Mutations in a minibinder against Lachnospiraceae nicotinamide-nucleotide amidohydrolase PncC

Target, PncC: MKQEEKVVEILKKHQLKLTTIESCTAGAIAARIVDVPGASEVFEQGFVTYSNEAKMRAVKVREEIFEKYGAVSGECAKEMVYGGLLEAKADIAVSATGFAGPSGGWEAPVGTVFIGCGFAKDIQVREYHLNGSRSKVREEAVACAICQLYDYLSEHFEHL

Starting minibinder: GRSRIDLMREAVRALHRENPELYELFMSPDPTPEQVEAVRAELRRIVSPEVFEGFEAYMASVQ

A model of the two together, with the target as the first chain:
């Protein structure tokens, strides 16, 4: 069973609503989730926030985060989750922000991707260093996001 | 039995329904201690003791 199928199964069992807040992955995390039959029971809305301004407008990332840490940072990934939870009225969120290439930025080298996920007040942020072409980095980022979300959900419900 | 996640979800949804302003504060990344206290006080008022205890246990587990 694919990891996204396991994710949707857990979300359905616990009647949880997931949202996604994507920058470099540009909606591909959401697409992976909706490939699962029955995903509409657990997924209503995702956000594609491809610019800093979009992150501020759509999911309330504070402007100071970009100045202090940059958009490709754990701090930004965490605020994307909080904003997504609020704006989508979701129970759990996953965010992705990173540099797929060909270049990075002042805050991180190319291939750096931060993925945040979790419930309110319990957000797990991970930093990934991915290799390859722009499209390969984006594909791997999606796989990492789904894996991290599955691991997070399994940890929270594994001890029933 | 209901998990801590189930109880927390019930608490958060009740807060959103009964006090949207405090719901927004709860969902913000950096609430003040006074704001956190206000959320607690409101939850104690609007949810059952079981749900409130679950919320508190959840918050303790993530600190």
């Amino acid at each position: 069973m694919k990891q996204e199928e396991k994710v949707v199964e857990i979300l359905k069992k616990h009647q949880l609503k997931l949202t996604t807040i994507e920058s470099c992955t540009a909606g591909a995390i959401a697409a992976r989730i909706v490939d699962v039959p029955g995903a509409s029971e657990v997924f209503e809305q995702g956000f594609v926030t491809y610019s800093n301004e979009a992150k501020m407008r759509a999911v309330k990332v504070r402007e100071e985060i970009f100045e202090k840490y940059g958009a490709v940072s754990g701090e930004c990934a965490k605020e994307m989750v909080y904003g997504g939870l609020l704006e989508a009225k979701a129970d759990i969120a996953v965010s992705a922000t990173g540099f797929a290439g060909p270049s990075g930025g002042w805050e991180a080298p190319v291939g750096t991707v931060f993925i945040g996920c979790g419930f309110a007040k319990d957000i797990q942020v991970r930093e990934y260093h991915l290799n390859g072409s722009r499209s390969k980095v984006r594909e791997e980022a999606v796989a990492c996001a789904i894996c991290q979300l599955y691991d997070y959900l399994s940890e929270h419900f594994e001890h029933l | 039995g209901r998990s801590r996640i189930d109880l927390m979800r019930e608490a958060v949804r009740a807060l959103h329904r009964e006090n949207p302003e405090l719901y927004e504060l709860f969902m913000s990344p950096d609430p003040t201690p006074e704001q956190v206290e206000a959320v607690r006080a409101e939850l104690r008022r609007i949810v059952s003791p079981e749900v409130f205890e679950g919320f508190e246990a959840y918050m303790a587990s993530v600190q």

All structures and binding changes described here were predicted by computation, and none was measured.

The first variant changed the binder's I to V at position 5, in helix 1, and F to Y at position 26, in helix 2. I5 had rested against target F119, H156 and F157, and F26 against target A120 and K121. Following these mutations, predicted binding was enhanced, and both were kept. The new residues retained those partners, while binder D6 gained a hydrogen bond to target H14 and binder M8 reached target F119. The smaller valine may have let helix 1 settle closer, though neither mutation was tested alone.

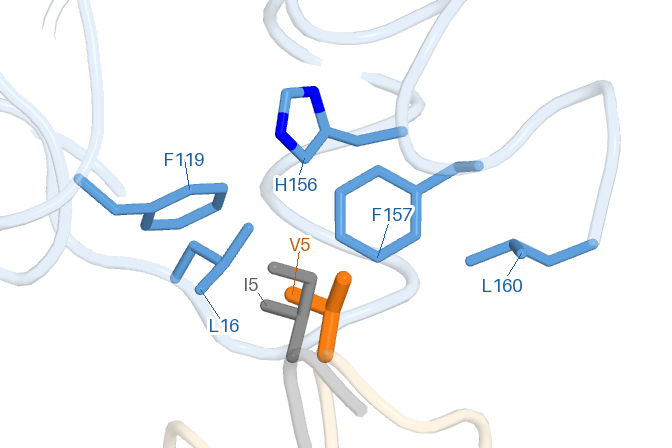
I to V at position 5 beside target F119, H156 and F157, with the old side chain gray, the new one orange and target residues blue. Throughout, dashed lines are the polar contacts of just the one model drawn; the text follows the consensus of the predictions, so the two can differ.

Next came M to Y at position 8 and S to A at position 61. M8 had touched target F119, while S61, in helix 4, had no steady partner. The pair pushed predicted binding sharply downward. Y8 kept F119 and hydrogen-bonded to the target's A120 backbone, but binder M27 lost target L86. The bulky ring may have shifted the fit.

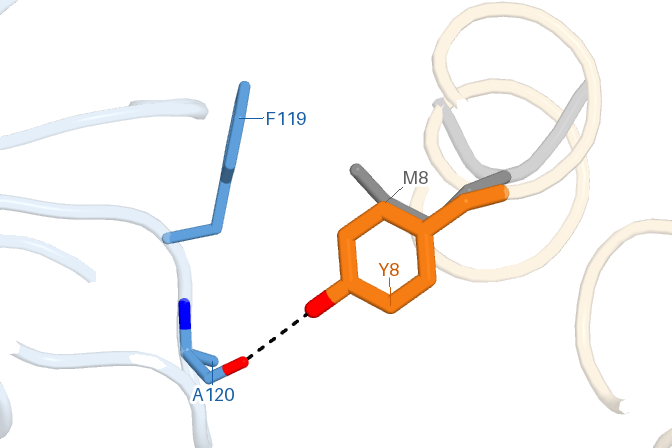
M to Y at position 8, near target F119 and A120.

Another variant combined D to V at position 6 with Y to N at position 58, in helix 4. D6 had hydrogen-bonded to target H14, and Y58 had bonded to target D122 and touched H156. When these mutations were introduced, the modelled complex was far weaker. The binder could not be placed reliably, so no new contacts could explain the loss.

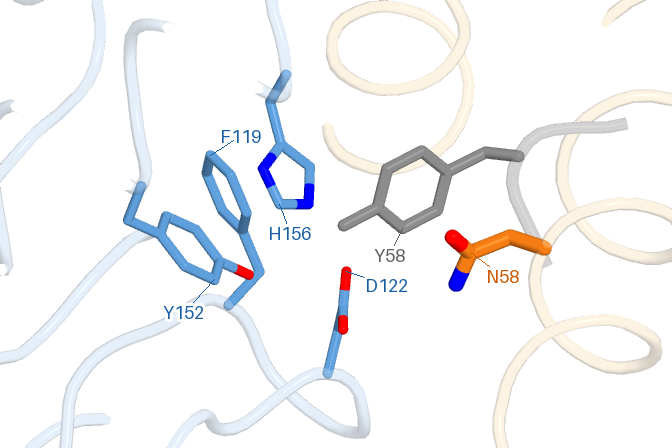
Y to N at position 58, near target D122 and H156.

H to R at position 16 came with M to I at position 27. H16, in helix 1, had lain against target K89, and M27, in helix 2, against target L85, L86 and A120. Predicted binding under these mutations was greatly improved, and both were carried forward. R16 added a hydrogen bond to the K89 backbone, while I27 kept L86 and A120. Arginine's reach and isoleucine's compact, nonpolar shape could each have helped.

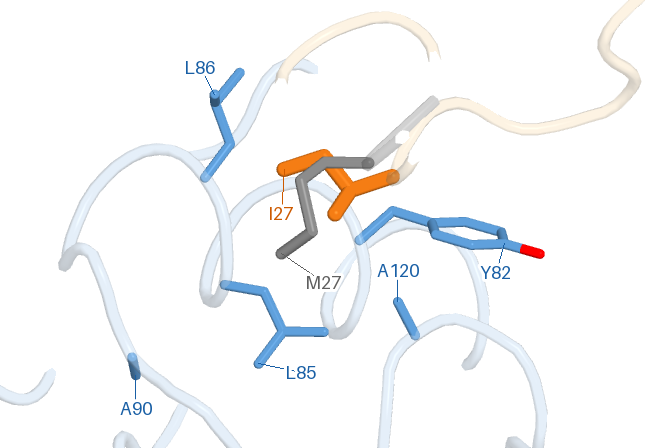
M to I at position 27, near target L85, L86 and A120.

R to E at position 16 was paired with Y to Q at position 58. R16 had held target K89, while Y58 by now only grazed target F119, D122, Y152 and H156. In this variant, the binder's predicted hold was much weaker. E16 formed a salt bridge with K89 but lost the backbone bond, and Q58 made little contact. Glutamate cannot donate a hydrogen bond as arginine does, and opposite charges may have been a poor substitute.

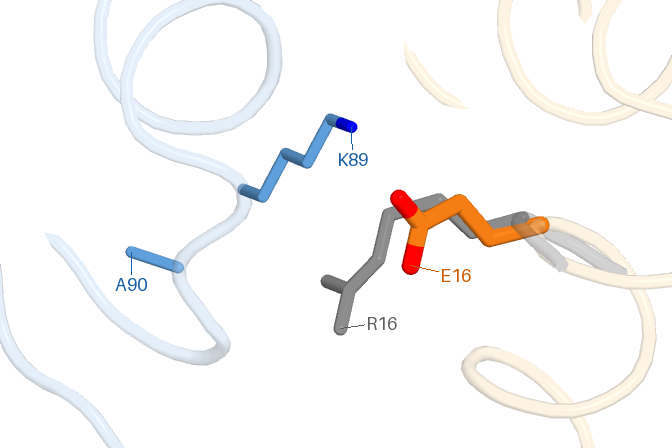
R to E at position 16, near target K89 and A90.

The next mutations were R to K at position 16 and D to N at position 30, in the loop after helix 2. R16 had both packed against and bonded to target K89, and D30 had formed a salt bridge with target R62. Following these changes, computed binding was greatly reduced. K16 kept the backbone bond without the packing, and neutral N30 lost the salt bridge. Either loss could have mattered, conservative as the mutations looked.

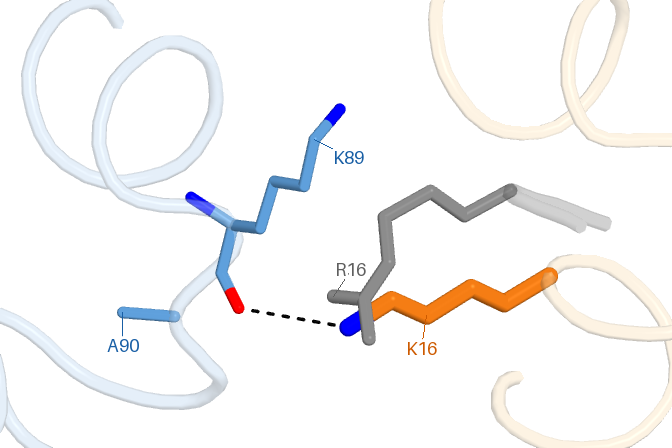
R to K at position 16, near target K89 and A90.

E to Y at position 24, in helix 2, accompanied P to R at position 31, in the loop. E24 had leaned on target L86, and P31 had brushed target K121. Together they drove predicted binding far downward. Y24 still met L86, but R31 pressed against K121, placing two positive charges together, which probably carried a cost.

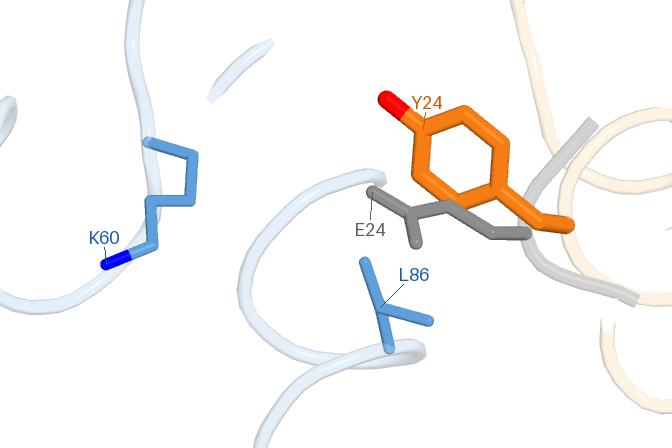
E to Y at position 24, near target K60 and L86.

Within helix 2, Y to F at position 26 was tried with I to L at position 27. Y26 had contacted target A120 and K121, and I27 target L86 and A120. With these mutations introduced, the modelled complex was weaker. F26 kept the same contacts, L27 traded A120 for target L85, and binder M8 lost target F119. A small shift in seating may have been responsible.

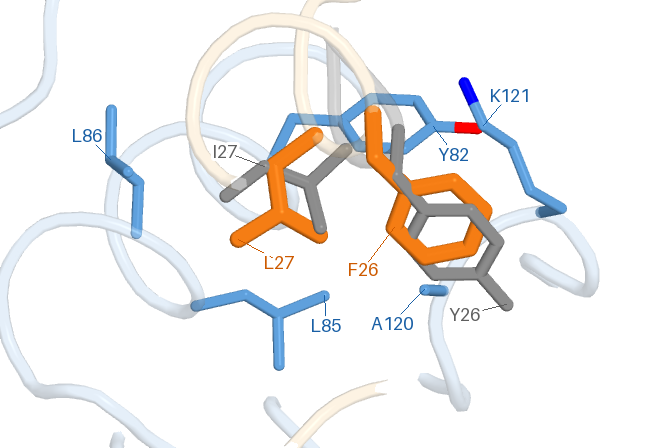
Y to F at position 26 and I to L at position 27, near target L85, L86, A120 and K121.

Then came D to A at position 6 and E to I at position 24. D6 had bonded to target H14, and E24 had touched target L86. Predicted binding under this pair was impaired. A6 had no lasting partner and I24 scarcely reached L86. Either lost contact might explain this, and a more hydrophobic side chain did not ensure closer packing against the leucine.

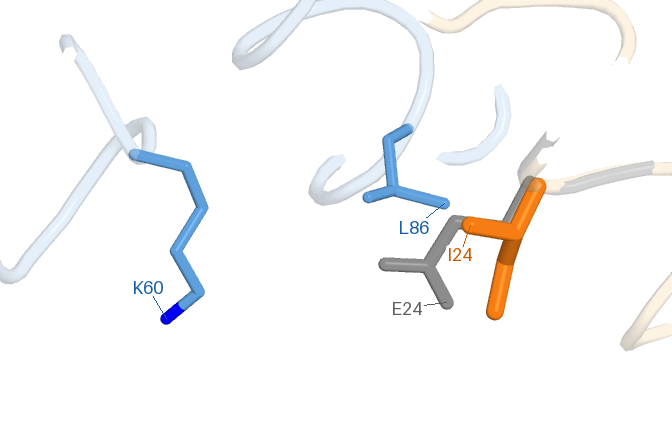
E to I at position 24, near target K60 and L86.

In helix 4, Y to E at position 58 was joined by M to Q at position 59. Y58 had skimmed target F119, D122, Y152 and H156, and M59 had lain along target K121. The binder's computed hold in this variant was far weaker. No dependable bound arrangement emerged, so the cause was uncertain, though losing nonpolar surface and putting an acid near D122 could both be unfavorable.

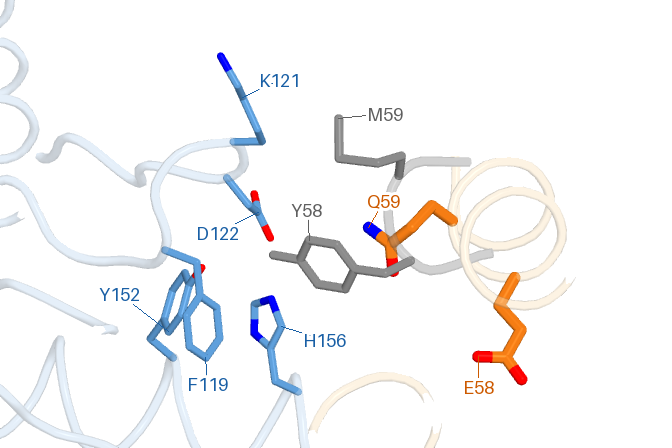
Y to E at position 58 and M to Q at position 59, overlaid on the earlier design's pose near target F119, K121 and D122.

In helix 1, R to K at position 9 came with R to P at position 16. R9 had bonded to the target's H14 backbone and touched its Q15 and L16, while R16 had held target K89. Following these mutations, predicted binding was much reduced. K9 kept the backbone bond and touched target L16 and D91, but P16 had no steady contact. Proline lacks a backbone NH and may also have disturbed the helix.

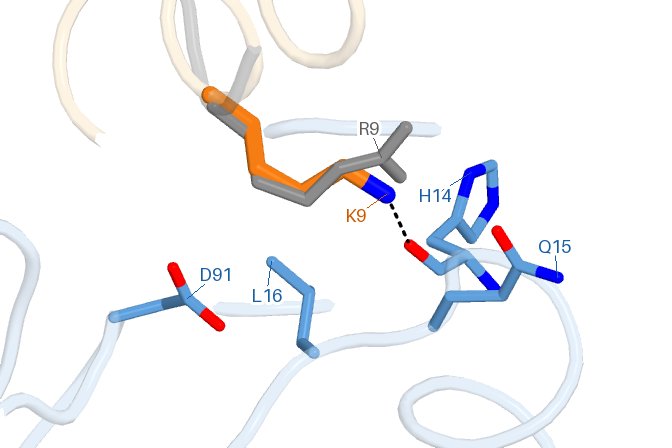
R to K at position 9, near target H14, Q15, L16 and D91.

R to L at position 13, in helix 1, was combined with E to Q at position 24. R13 had made a salt bridge with target D91 and a hydrogen bond to the target's Q15 backbone, and E24 had touched target L86. The changes sent predicted binding steeply downward. Q24 kept L86, whereas L13 only grazed D91, suggesting that arginine's polar interactions were missed.

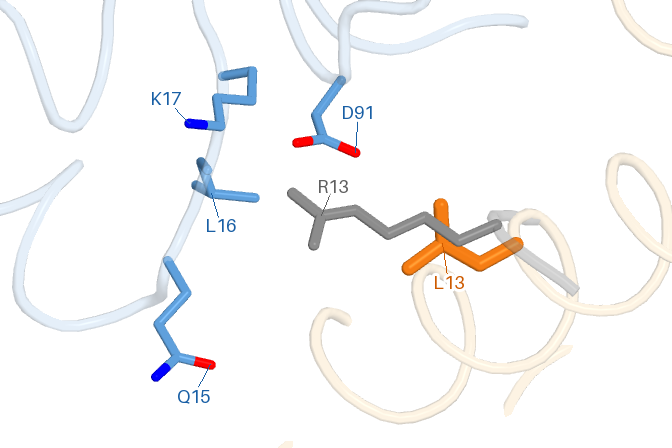
R to L at position 13, near target Q15 and D91.

Another variant carried M to V at position 8 and R to T at position 13. M8 had packed against target F119, and R13 had engaged target Q15 and D91. When both were introduced, the modelled complex was much weaker. Neither new residue kept a steady contact, probably because both were too short to reach.

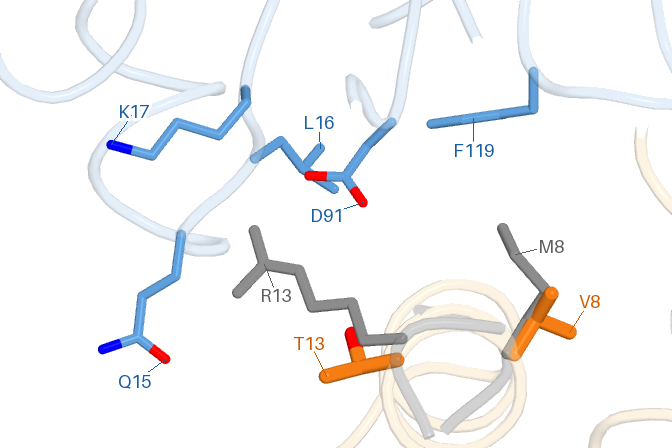
M to V at position 8 and R to T at position 13, near target Q15, D91 and F119.

V to F at position 5 was paired with Y to V at position 23, in helix 2. V5 had nestled among target F119, H156 and F157, and Y23 had covered target L86. Computed binding under these mutations was severely impaired. F5 lost H156, V23 lost L86, and binder D6 and M8 lost their contacts with target H14 and F119. The new ring may have crowded helix 1 outward while the valine left a gap.

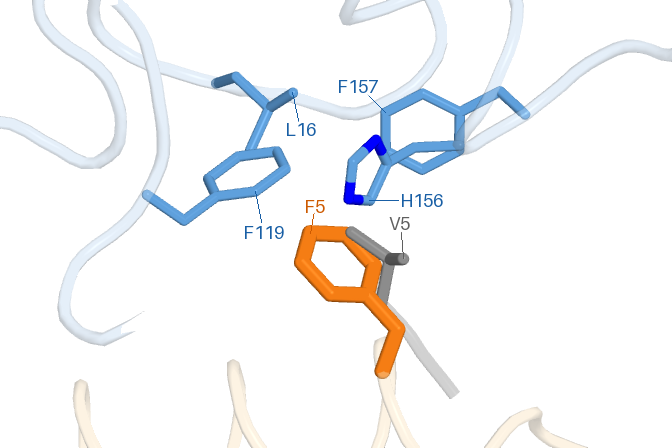
V to F at position 5, near target F119, H156 and F157.

P to V at position 31 came with Y to F at position 58. P31 had brushed target K121, and Y58 had only skimmed target F119, D122, Y152 and H156. In this variant, the binder's predicted hold was stronger, and it became the best design so far. V31 still hardly met K121, but F58 packed against F119. In the loop, binder S28 regained a backbone hydrogen bond to K121 and binder P29 reached target E79. Removing the hydroxyl may have seated the ring better, or replacing proline may have eased the loop.

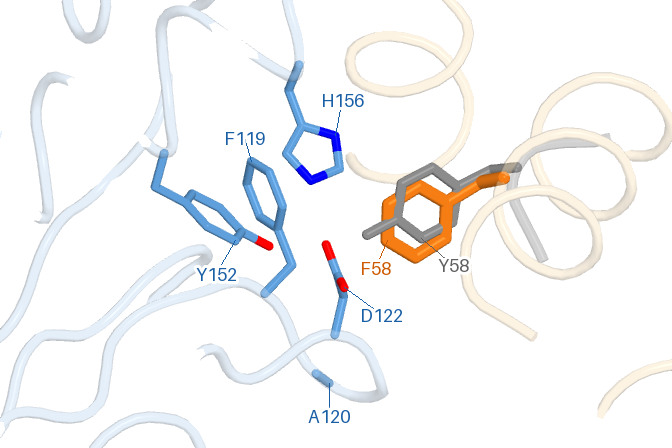
Y to F at position 58, near target F119, D122 and H156.

Next were V to I at position 5 and Y to Q at position 23. V5 had contacted target F119, H156 and F157, and Y23 target L86. Following these mutations, predicted binding was greatly reduced. The binder's placement was too uncertain to assign contacts. Isoleucine had fitted in the starting design, so losing the tyrosine ring seemed the likelier cause.

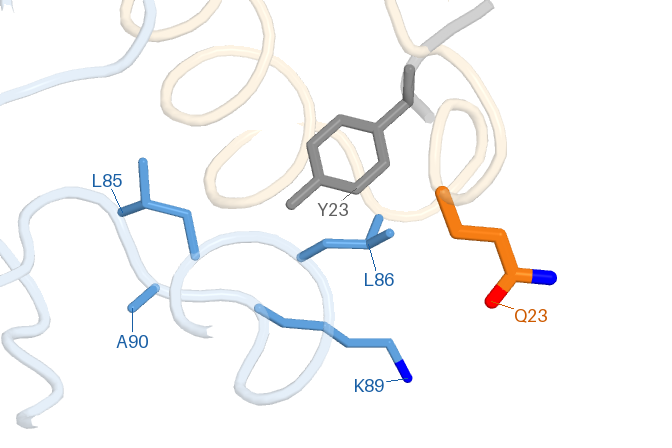
Y to Q at position 23, overlaid on the earlier design's pose near target L85, L86 and K89.

R to H at position 9 accompanied S to F at position 28. R9 had engaged target H14, Q15 and L16, and the S28 backbone had bonded to target K121. These mutations pushed computed binding downward. H9 touched target L16, D91 and F119 but lost the bond to H14. F28 kept its backbone bond and reached target Y82 and L86, while binder I27 lost target L85 and L86. The ring may merely have displaced its neighbor.

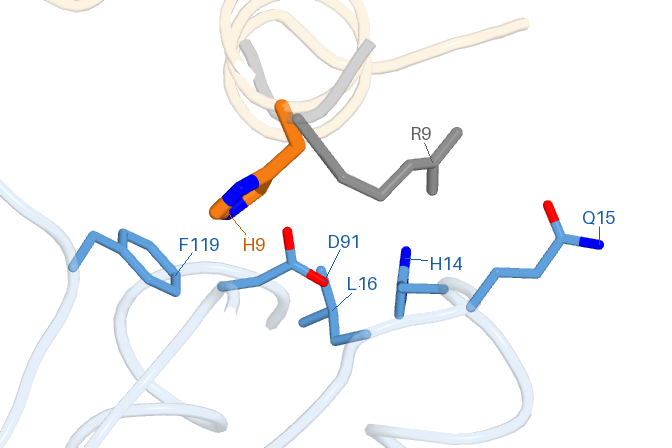
R to H at position 9, near target H14, L16, D91 and F119.

E to R at position 24 was tried with I to L at position 27. E24 had touched target L86, and I27 by now lay against target Y82, L85 and L86. When these were introduced, the modelled complex was about as tight as before, and neither was adopted. R24 kept L86, and L27 kept both target leucines. Unless the effects cancelled, charge at position 24 mattered little, and the earlier loss with L27 may have owed more to Y to F at position 26.

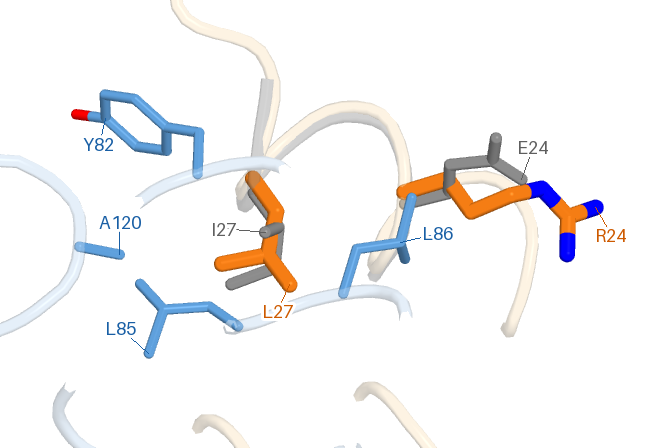
E to R at position 24 and I to L at position 27, near target Y82, L85 and L86.

The best design overall carried V5, R16, Y26, I27, V31 and F58. It was predicted to bind far better than the start, with a confidently modelled interface.

Final minibinder: GRSRVDLMREAVRALRRENPELYELYISPDVTPEQVEAVRAELRRIVSPEVFEGFEAFMASVQ

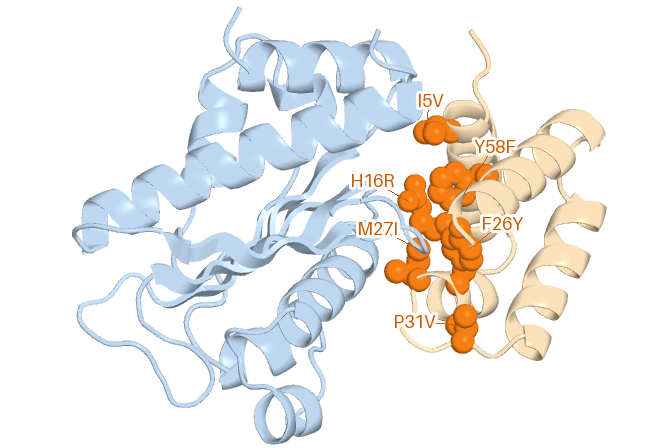
The final complex, with the target pale blue, the binder pale orange and side chains that differ from the start as orange spheres.

The predictions favored closely fitted nonpolar side chains on two target patches. Around target F119, H156 and F157, that meant a small valine at binder position 5, a long methionine at 8 and phenylalanine at 58. Around target Y82, L85 and L86, it meant tyrosine at binder position 23 and isoleucine, or perhaps leucine, at 27. Binder Y26 and M59 added packing against target K121.

The favored polar contacts came from binder arginines 9, 13 and 16, which bonded to the target backbone at H14, Q15 and K89. Binder R13 and D30 formed salt bridges with target D91 and R62, and binder D6 bonded to target H14. Because mutations came in pairs, each preference remained an inference. With that caution, the predictions argued against replacing those arginines, putting large rings at 5 or 8, shrinking 23, placing small polar or acidic residues at 58, or setting a positive charge at 31 beside target K121.